Student: The target is the bacterial HicB-like antitoxin of toxin-antitoxin system domain-containing protein: MKTLNDYMKMSYRMEIVEDKDEGGYVVSYPDLPGCITCGKTIEDAVVNAVDAKKAWIEAALEEGIEIHEPDNLEDYLQMSSTFLHC

The starting antibody Fv, with VH and VL each numbered sequentially: VH: QVQLVQSGAEVKKPGASVKVSCKASGYTSTNAIVNWMRQAPGQGLEWMGWIYVNPDSTKYADKFQGRVTFTLDTSISTAYMELSRLRSDDTAVYYCARRDLLDRAREYWGQGTLVTVSS VL: DVVMTQSPLSLPVTLGQPASISCRSSQSLLNDNGNNYLHWYLQKPGQSPQLLIYKASNRASGVPDRFSGSGSGTDFTLKISRVEAEDVGVYYCMQYRQMPFTFGQGTKLEIK

Backbone model:
Amino acid sequence: MKTLNDYMKMSYRMEIVEDKDEGGYVVSYPDLPGCITCGKTIEDAVVNAVDAKKAWIEAALEEGIEIHEPDNLEDYLQMSSTFLHC
Amino acid sequence: QVQLVQSGAEVKKPGASVKVSCKASGYTSTNAIVNWMRQAPGQGLEWMGWIYVNPDSTKYADKFQGRVTFTLDTSISTAYMELSRLRSDDTAVYYCARRDLLDRAREYWGQGTLVTVSS
Amino acid sequence: DVVMTQSPLSLPVTLGQPASISCRSSQSLLNDNGNNYLHWYLQKPGQSPQLLIYKASNRASGVPDRFSGSGSGTDFTLKISRVEAEDVGVYYCMQYRQMPFTFGQGTKLEIK
């Protein structure tokens, strides 16, 4: 029964890869399969990725597709050998 | 341009099974949902369920639960619908329809597959 | 199951004149996000259905702007501002708010 806003608050990790053949950067969400976009700069790619996340989740809710939840950010940071404050 | 090509017409006896294929050509997206519908002769449309590849998940209308199975072979971009324990009121044209999760303005339909169930 | 009721079931229209098709659902199709989970389809003679309108009011890609969808909740309308010969066929509304997804009975549009 989670809403779009509930999922948008969750910490889904991004994977960013430079596309050396075509140029620019590709961003995907490992926990949202097929949610992928790109941009000419890292900044543009991340902005586009946030929009893609919203679009992907909204479509999944419309169709009734199960949406995988990410690991809690705090749990992820505790699994690392280094703790970080932002 | 995307085309969905379905397998050919089938004639079956009551109690048999049928497996209809739906092959996508002309596109590269793997993030799509495939719905299956049927239409009895001279009648309206009936939703049977859907399959989604990421992760593997299916939904079947309760009416077909236990008799229908959807599968995907992503290596050849082909979806399958298998309906078992056929009876005469399963005679219909069966359709696949495909939408990308990120392209909501487009939906592609196969040409339909007539399945006739008669004794 | 959500019952979808279309009217009229048969719609003879003179070329160039407007046409209007009603679709009523037994339960609200409006979601908390403000979207109505209803599609409109056209099945031309001898063809597969094609998506015309998604989420009640959005035209599918390639659909002429003479087609428009409106309504909310339980009452929805498809309008054709000027009917052309290629618009002949059976029009279906479909709800996907609640499984199983269900279709209206269809409205057959014919040229007088």

Tutor: All structures and outcomes here are computed predictions, untested by experiment.

Student: VL Tyr37 rests against target Glu62. Does Tyr37Leu weaken binding?

Tutor: No, it is predicted to strengthen it, and this becomes the working design. Leucine still meets Glu62, while VL Asn35 gains a hydrogen bond to that glutamate and VL Asn33 reaches target Leu4, though some VH contacts lapse. The smaller side chain may let the loop settle closer.

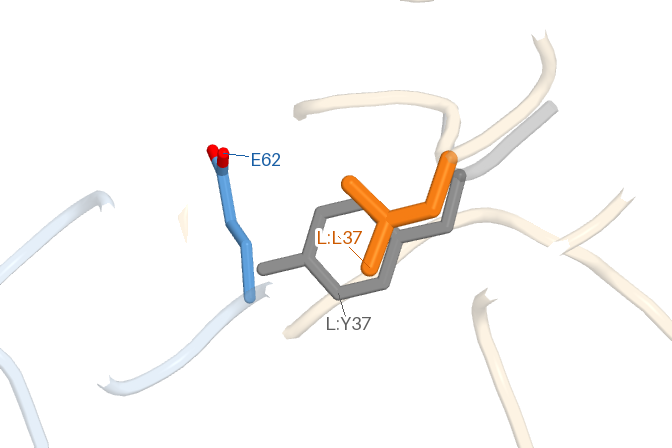
VL Tyr37Leu beside target Glu62, with the old side chain gray, the new one orange and the target blue. Only one of the repeated predictions is pictured each time, with dashes for its possible hydrogen bonds; the text counts only contacts that most of the models share.

Student: VL Asn31 grazes target Glu62. Is it correct to say that Asn31Lys outperforms the working design?

Tutor: Incorrect; predicted performance is on par, so asparagine stays. Lysine lies against target Leu61 and Glu62, but neighbouring residues trade contacts, perhaps leaving no net gain.

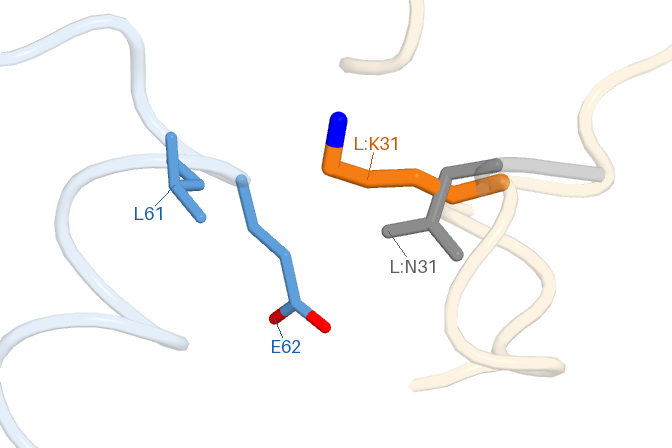
VL Asn31Lys with target Leu61 and Glu62.

Student: Evaluate VH Tyr52Asn/Arg99Gln with VL Tyr96Val: better, worse or equivalent? VH Tyr52 hydrogen-bonds to target Trp56 and touches Ile65, VH Arg99 forms a salt bridge with target Glu63, and VL Tyr96 contacts target Glu62 and Glu63.

Tutor: A far worse binder, as modelled. Asparagine keeps only Ile65, glutamine has no stable partner, and valine just brushes Glu62. Any of these losses could contribute.

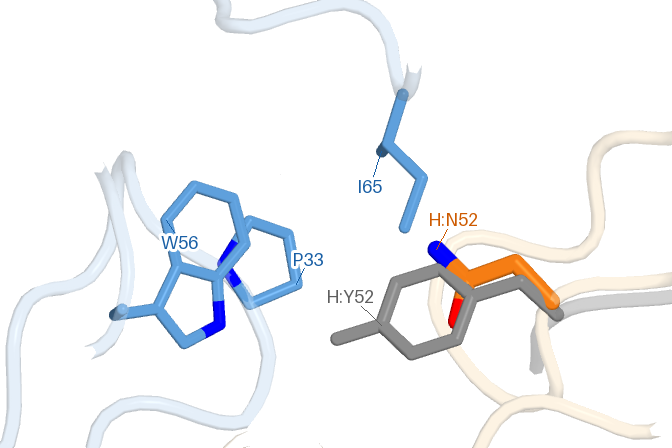
VH Tyr52Asn with target Pro33, Trp56 and Ile65.

Student: VH Asn31 hydrogen-bonds to the target's Gly34 backbone and Trp56. True or false: Asn31Ala makes a weaker binder.

Tutor: False, predicted binding is stronger, and the mutation is kept. Alanine gives up those bonds but stays against Gly34, while VH Thr30 now bonds to that backbone and touches target Ile36. A small residue probably makes room for its neighbour.

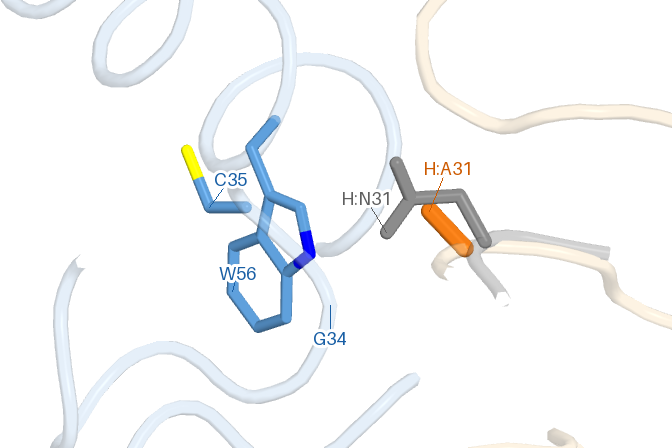
VH Asn31Ala with target Gly34, Cys35 and Trp56.

Student: Is VH Asn54Ala/Pro55Asp with VL Phe101Ile worth pursuing? Both VH residues touch target Pro33, the asparagine also meets Gly34, and the phenylalanine skims target Glu63.

Tutor: Yes, it is expected to bind better, and all three join the working design. Alanine and aspartate stay on Pro33, while isoleucine makes no lasting contact. VH Tyr52 gains packing against Pro33, and VH Leu101 against target Ala60. That suggests a snugger fit, though no single mutation can take the credit.

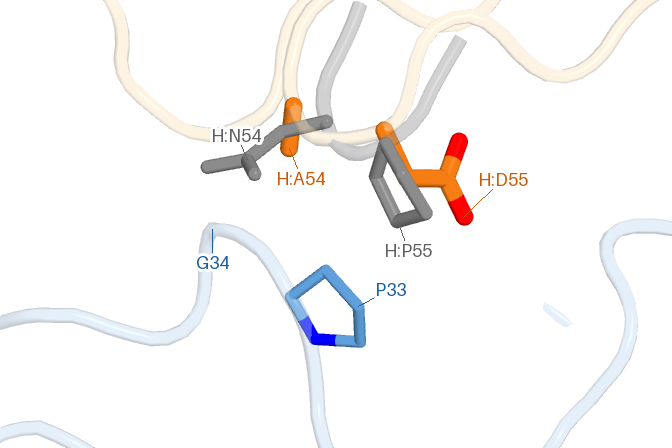
VH Asn54Ala/Pro55Asp with target Pro33 and Gly34.

Student: Does VH Arg99Lys/Leu101Phe/Arg104Trp weaken binding? Both arginines pair with target Glu63, and VH Arg104 also with Glu62. The leucine sits among target Trp56, Ala59, Ala60 and Ile65.

Tutor: Yes, in the prediction it does. Phenylalanine keeps the leucine's partners, but lysine hardly reaches Glu63 and tryptophan touches only Ala59. Losing salt bridges to this acidic helix is a plausible cause.

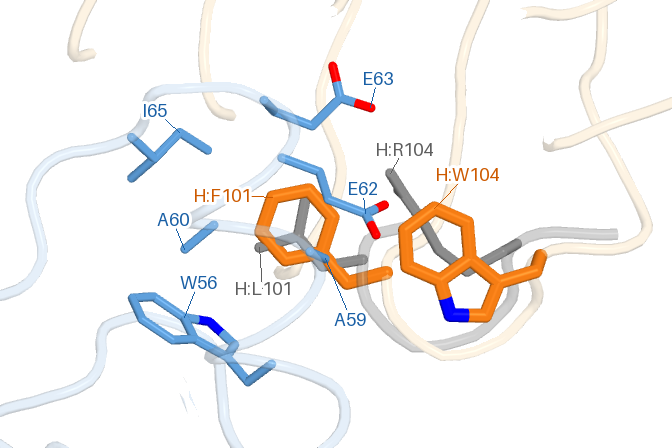
VH Leu101Phe/Arg104Trp with target Trp56, Ala59, Ala60, Glu62, Glu63 and Ile65.

Student: Is it correct that VH Arg99Lys alone, changing that partner of target Glu63, outperforms the working design?

Tutor: Incorrect; computed binding is on par, and arginine stays. Here lysine preserves the salt bridge. The previous decline therefore probably involves one or both of the other mutations.

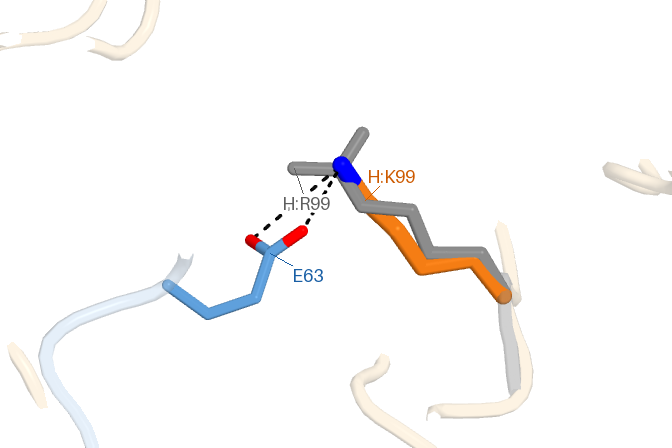
VH Arg99Lys with target Glu63.

Student: VH Tyr52 now nestles against target Pro33, Trp56 and Ile65, hydrogen-bonding to the Pro33 backbone and Trp56. How do you evaluate Tyr52Asp?

Tutor: A much worse binder, by prediction. Aspartate retains only a faint contact with Ile65, and VH Trp50 loses its bond to the target's Glu63 backbone. A short, charged side chain seems ill suited to this largely nonpolar patch.

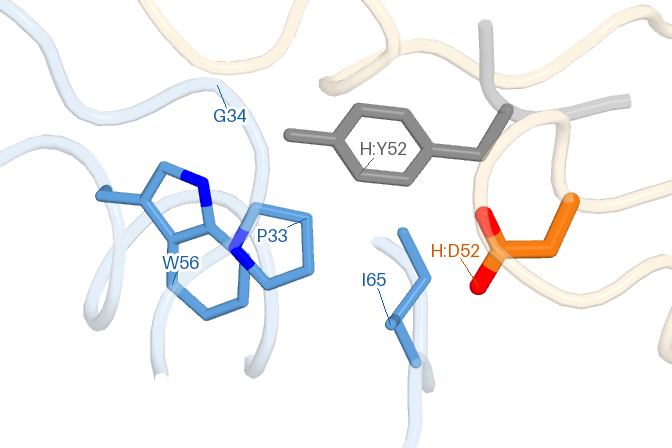
VH Tyr52Asp with target Pro33, Gly34, Trp56 and Ile65.

Student: True or false: VH Tyr52Lys with VL Asn31Thr/Asn33Arg makes a weaker binder. It replaces that same tyrosine, plus asparagines that respectively graze target Glu62 and touch target Leu4.

Tutor: True, it is predicted to be far weaker. No reliable bound arrangement emerges, so contacts cannot explain the result.

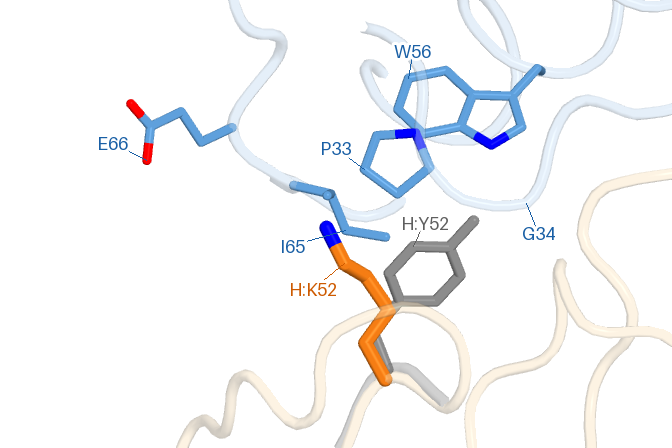
VH Tyr52Lys with target Pro33, Gly34, Trp56, Ile65 and Glu66.

Student: VL Tyr96 leans on target Glu62. Is Tyr96Leu worth pursuing?

Tutor: Not for binding, which is modelled as about unchanged. Leucine only brushes target Glu62 and Glu63, suggesting that the ring contributes little.

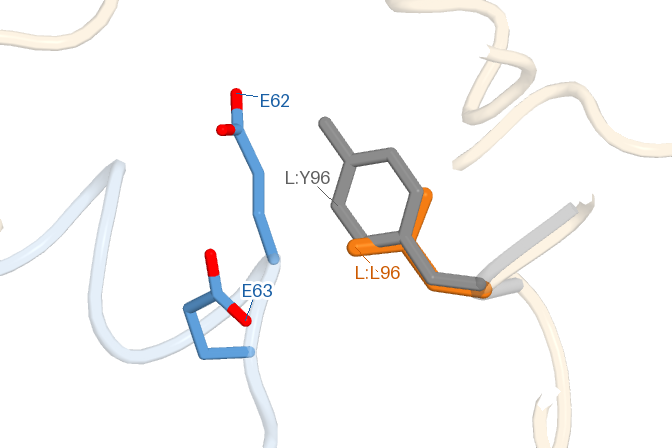
VL Tyr96Leu with target Glu62 and Glu63.

Student: Does VH Ile33Val/Ala54Arg with VL Tyr96Asn weaken binding? The existing residues touch target Glu63, Pro33 and Glu62, respectively.

Tutor: Yes, predicted binding falls sharply. Valine keeps Glu63, arginine meets Pro33 and Gly34, and asparagine skims the glutamates. VH Tyr52 and Asp55 lose their packing against Pro33, so the bulky arginine may crowd that loop, though its effect isn't isolated.

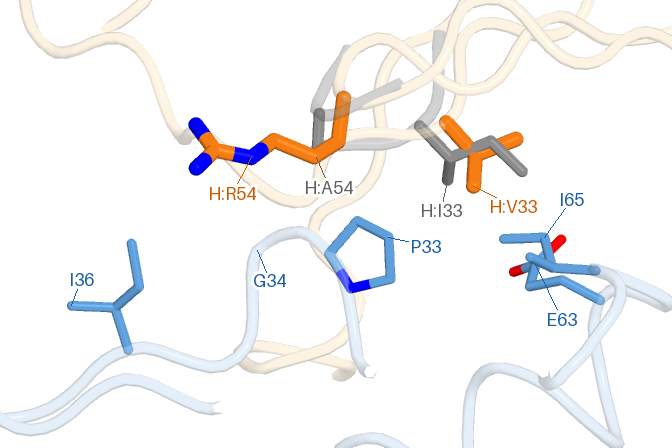
VH Ile33Val/Ala54Arg with target Pro33, Gly34, Ile36, Glu63 and Ile65.

Student: Is it correct that VH Tyr52Arg, replacing the ring amid target Pro33, Trp56 and Ile65, outperforms the working design?

Tutor: Incorrect; it is expected to underperform by a wide margin. Arginine reaches Trp56 and Ile65, but loses Pro33 and the tyrosine's hydrogen bonds. Length apparently cannot substitute for a flat ring tipped with a hydroxyl.

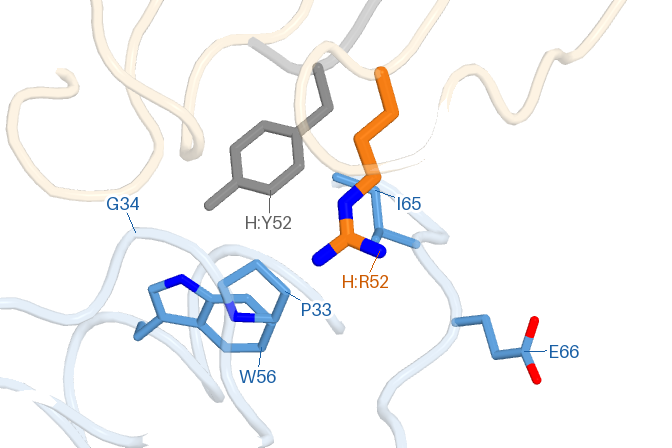
VH Tyr52Arg with target Pro33, Gly34, Trp56, Ile65 and Glu66.

Student: Evaluate VH Ala31Arg/Tyr52Val/Arg104Tyr. At present, the alanine touches target Gly34, the tyrosine fills that same patch, and the arginine bridges target Glu62 and Glu63.

Tutor: A far worse binder in the model. VH Arg31 adds a bond to the target's Ile36 backbone, but valine keeps only target Ile65, and VH Tyr104 offers a hydrogen bond to Glu62 in place of salt bridges. The losses probably outweigh the gain.

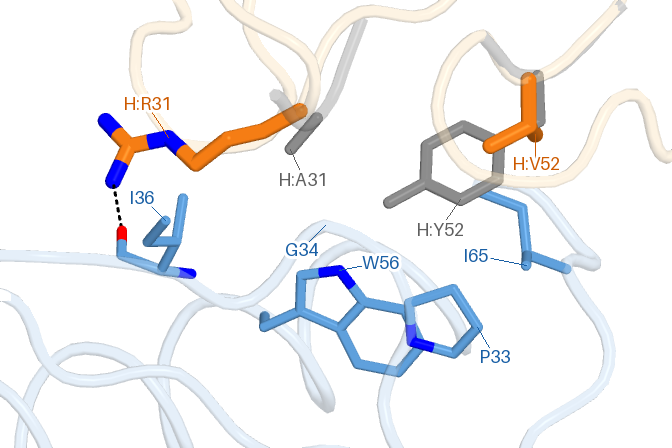
VH Ala31Arg/Tyr52Val with target Pro33, Gly34, Ile36, Trp56 and Ile65.

Student: VH Arg99 pairs with target Glu63. True or false: Arg99Leu makes a weaker binder.

Tutor: False; predicted binding barely shifts, although leucine scarcely reaches Glu63. VH Arg104 keeps its own salt bridge to that glutamate, which may suffice.

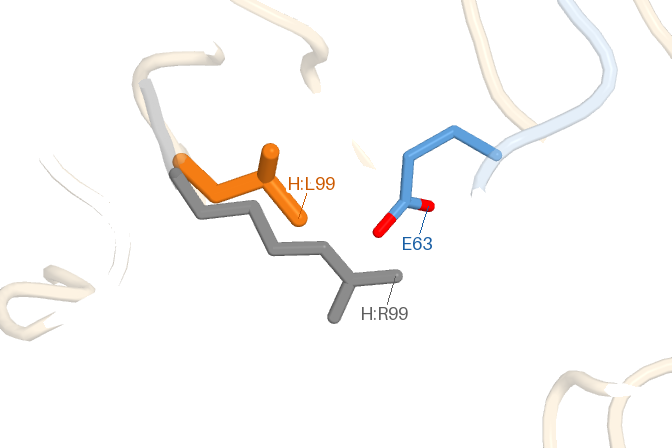
VH Arg99Leu with target Glu63.

Student: Is VH Arg99Asn, at the same salt bridge, worth pursuing?

Tutor: Not for binding, which is computed to be much the same. Asparagine makes no persistent target contact, again suggesting that this bridge is dispensable.

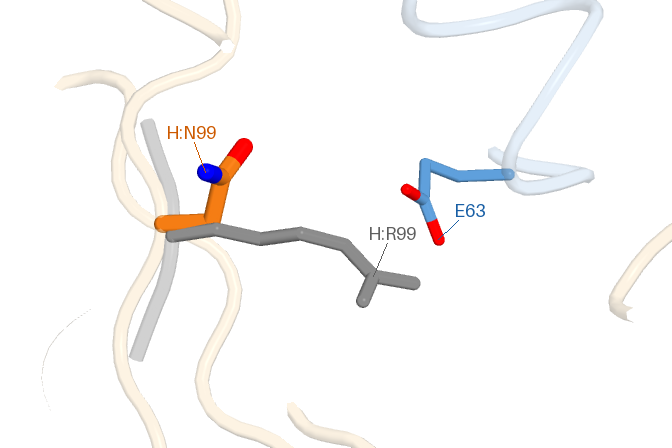
VH Arg99Asn with target Glu63.

Student: Does VH Leu102Phe with VL Asn31Gln/Leu37Trp weaken binding? VH Leu102 lies on target Ala55 and Trp56. VL Leu37 contacts target Glu62, which VL Asn31 grazes.

Tutor: No, predicted binding looks unaffected, so the working design stands. Phenylalanine adds target Cys35 and Ala52, and tryptophan adds target Leu61. However, glutamine has no steady partner, and VL Asn35 loses its bonds to target Glu58 and Glu62. Extra packing may merely offset lost polar contacts.

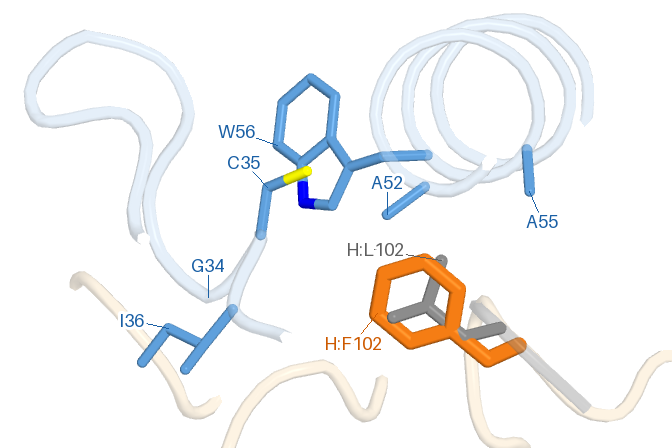
VH Leu102Phe with target Cys35, Ala52, Ala55 and Trp56.

Student: Is it correct that VH Tyr52Val alone, at the patch formed by target Pro33, Trp56 and Ile65, outperforms the working design?

Tutor: Incorrect; it is predicted to underperform. Valine holds only Ile65, and VH Trp50 loses its bond to the target backbone. The decline is milder than with aspartate or arginine, perhaps because valine is nonpolar, though too short to span the patch.

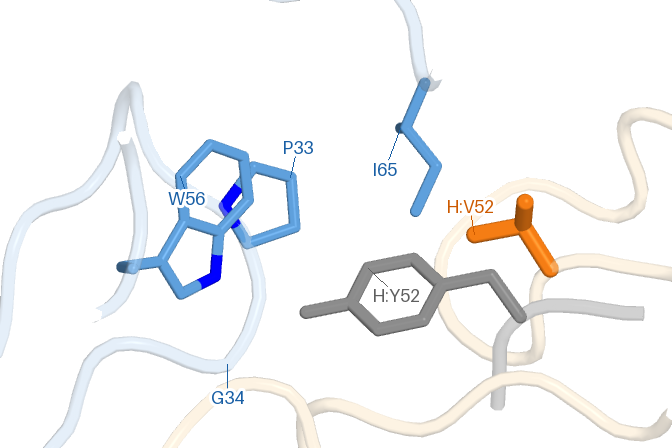
VH Tyr52Val with target Pro33, Gly34, Trp56 and Ile65.

Student: Which design ranks best overall?

Tutor: The one carrying VH Asn31Ala/Asn54Ala/Pro55Asp and VL Tyr37Leu/Phe101Ile. Its interface is confidently modelled, and it is predicted to bind far better than the start: VH: QVQLVQSGAEVKKPGASVKVSCKASGYTSTAAIVNWMRQAPGQGLEWMGWIYVADDSTKYADKFQGRVTFTLDTSISTAYMELSRLRSDDTAVYYCARRDLLDRAREYWGQGTLVTVSS VL: DVVMTQSPLSLPVTLGQPASISCRSSQSLLNDNGNNLLHWYLQKPGQSPQLLIYKASNRASGVPDRFSGSGSGTDFTLKISRVEAEDVGVYYCMQYRQMPITFGQGTKLEIK

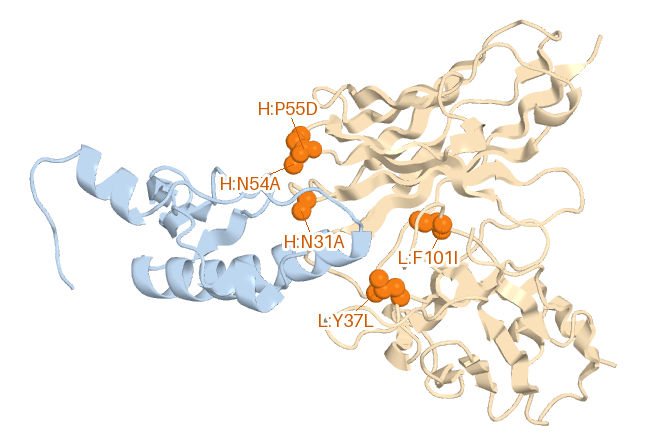
The whole complex, with the target pale blue, the binder pale orange and side chains that differ from the start as orange spheres.

Student: What does this target want from a binder?

Tutor: Most clearly, the predictions favor tyrosine at VH 52, packing against target Pro33, Trp56 and Ile65 and hydrogen-bonding to the first two. VH Trp50, Leu101 and Leu102 provide further nonpolar packing. VH Arg104 and VL Lys55 bring positive charge to the target's acidic helix, and VL Asn35 adds hydrogen bonds, though none of these six is varied alone.

They also favor modest side chains nearby: alanine at VH 31, leucine at VL 37 and, as a group, VH Ala54 and Asp55 with VL Ile101. VH 99 tolerates lysine, leucine or asparagine, and VL 96 accepts leucine. They argue against replacing VH Tyr52, especially with a charged residue, and more tentatively against bulk at VH 54 or an aromatic ring in place of VH Arg104.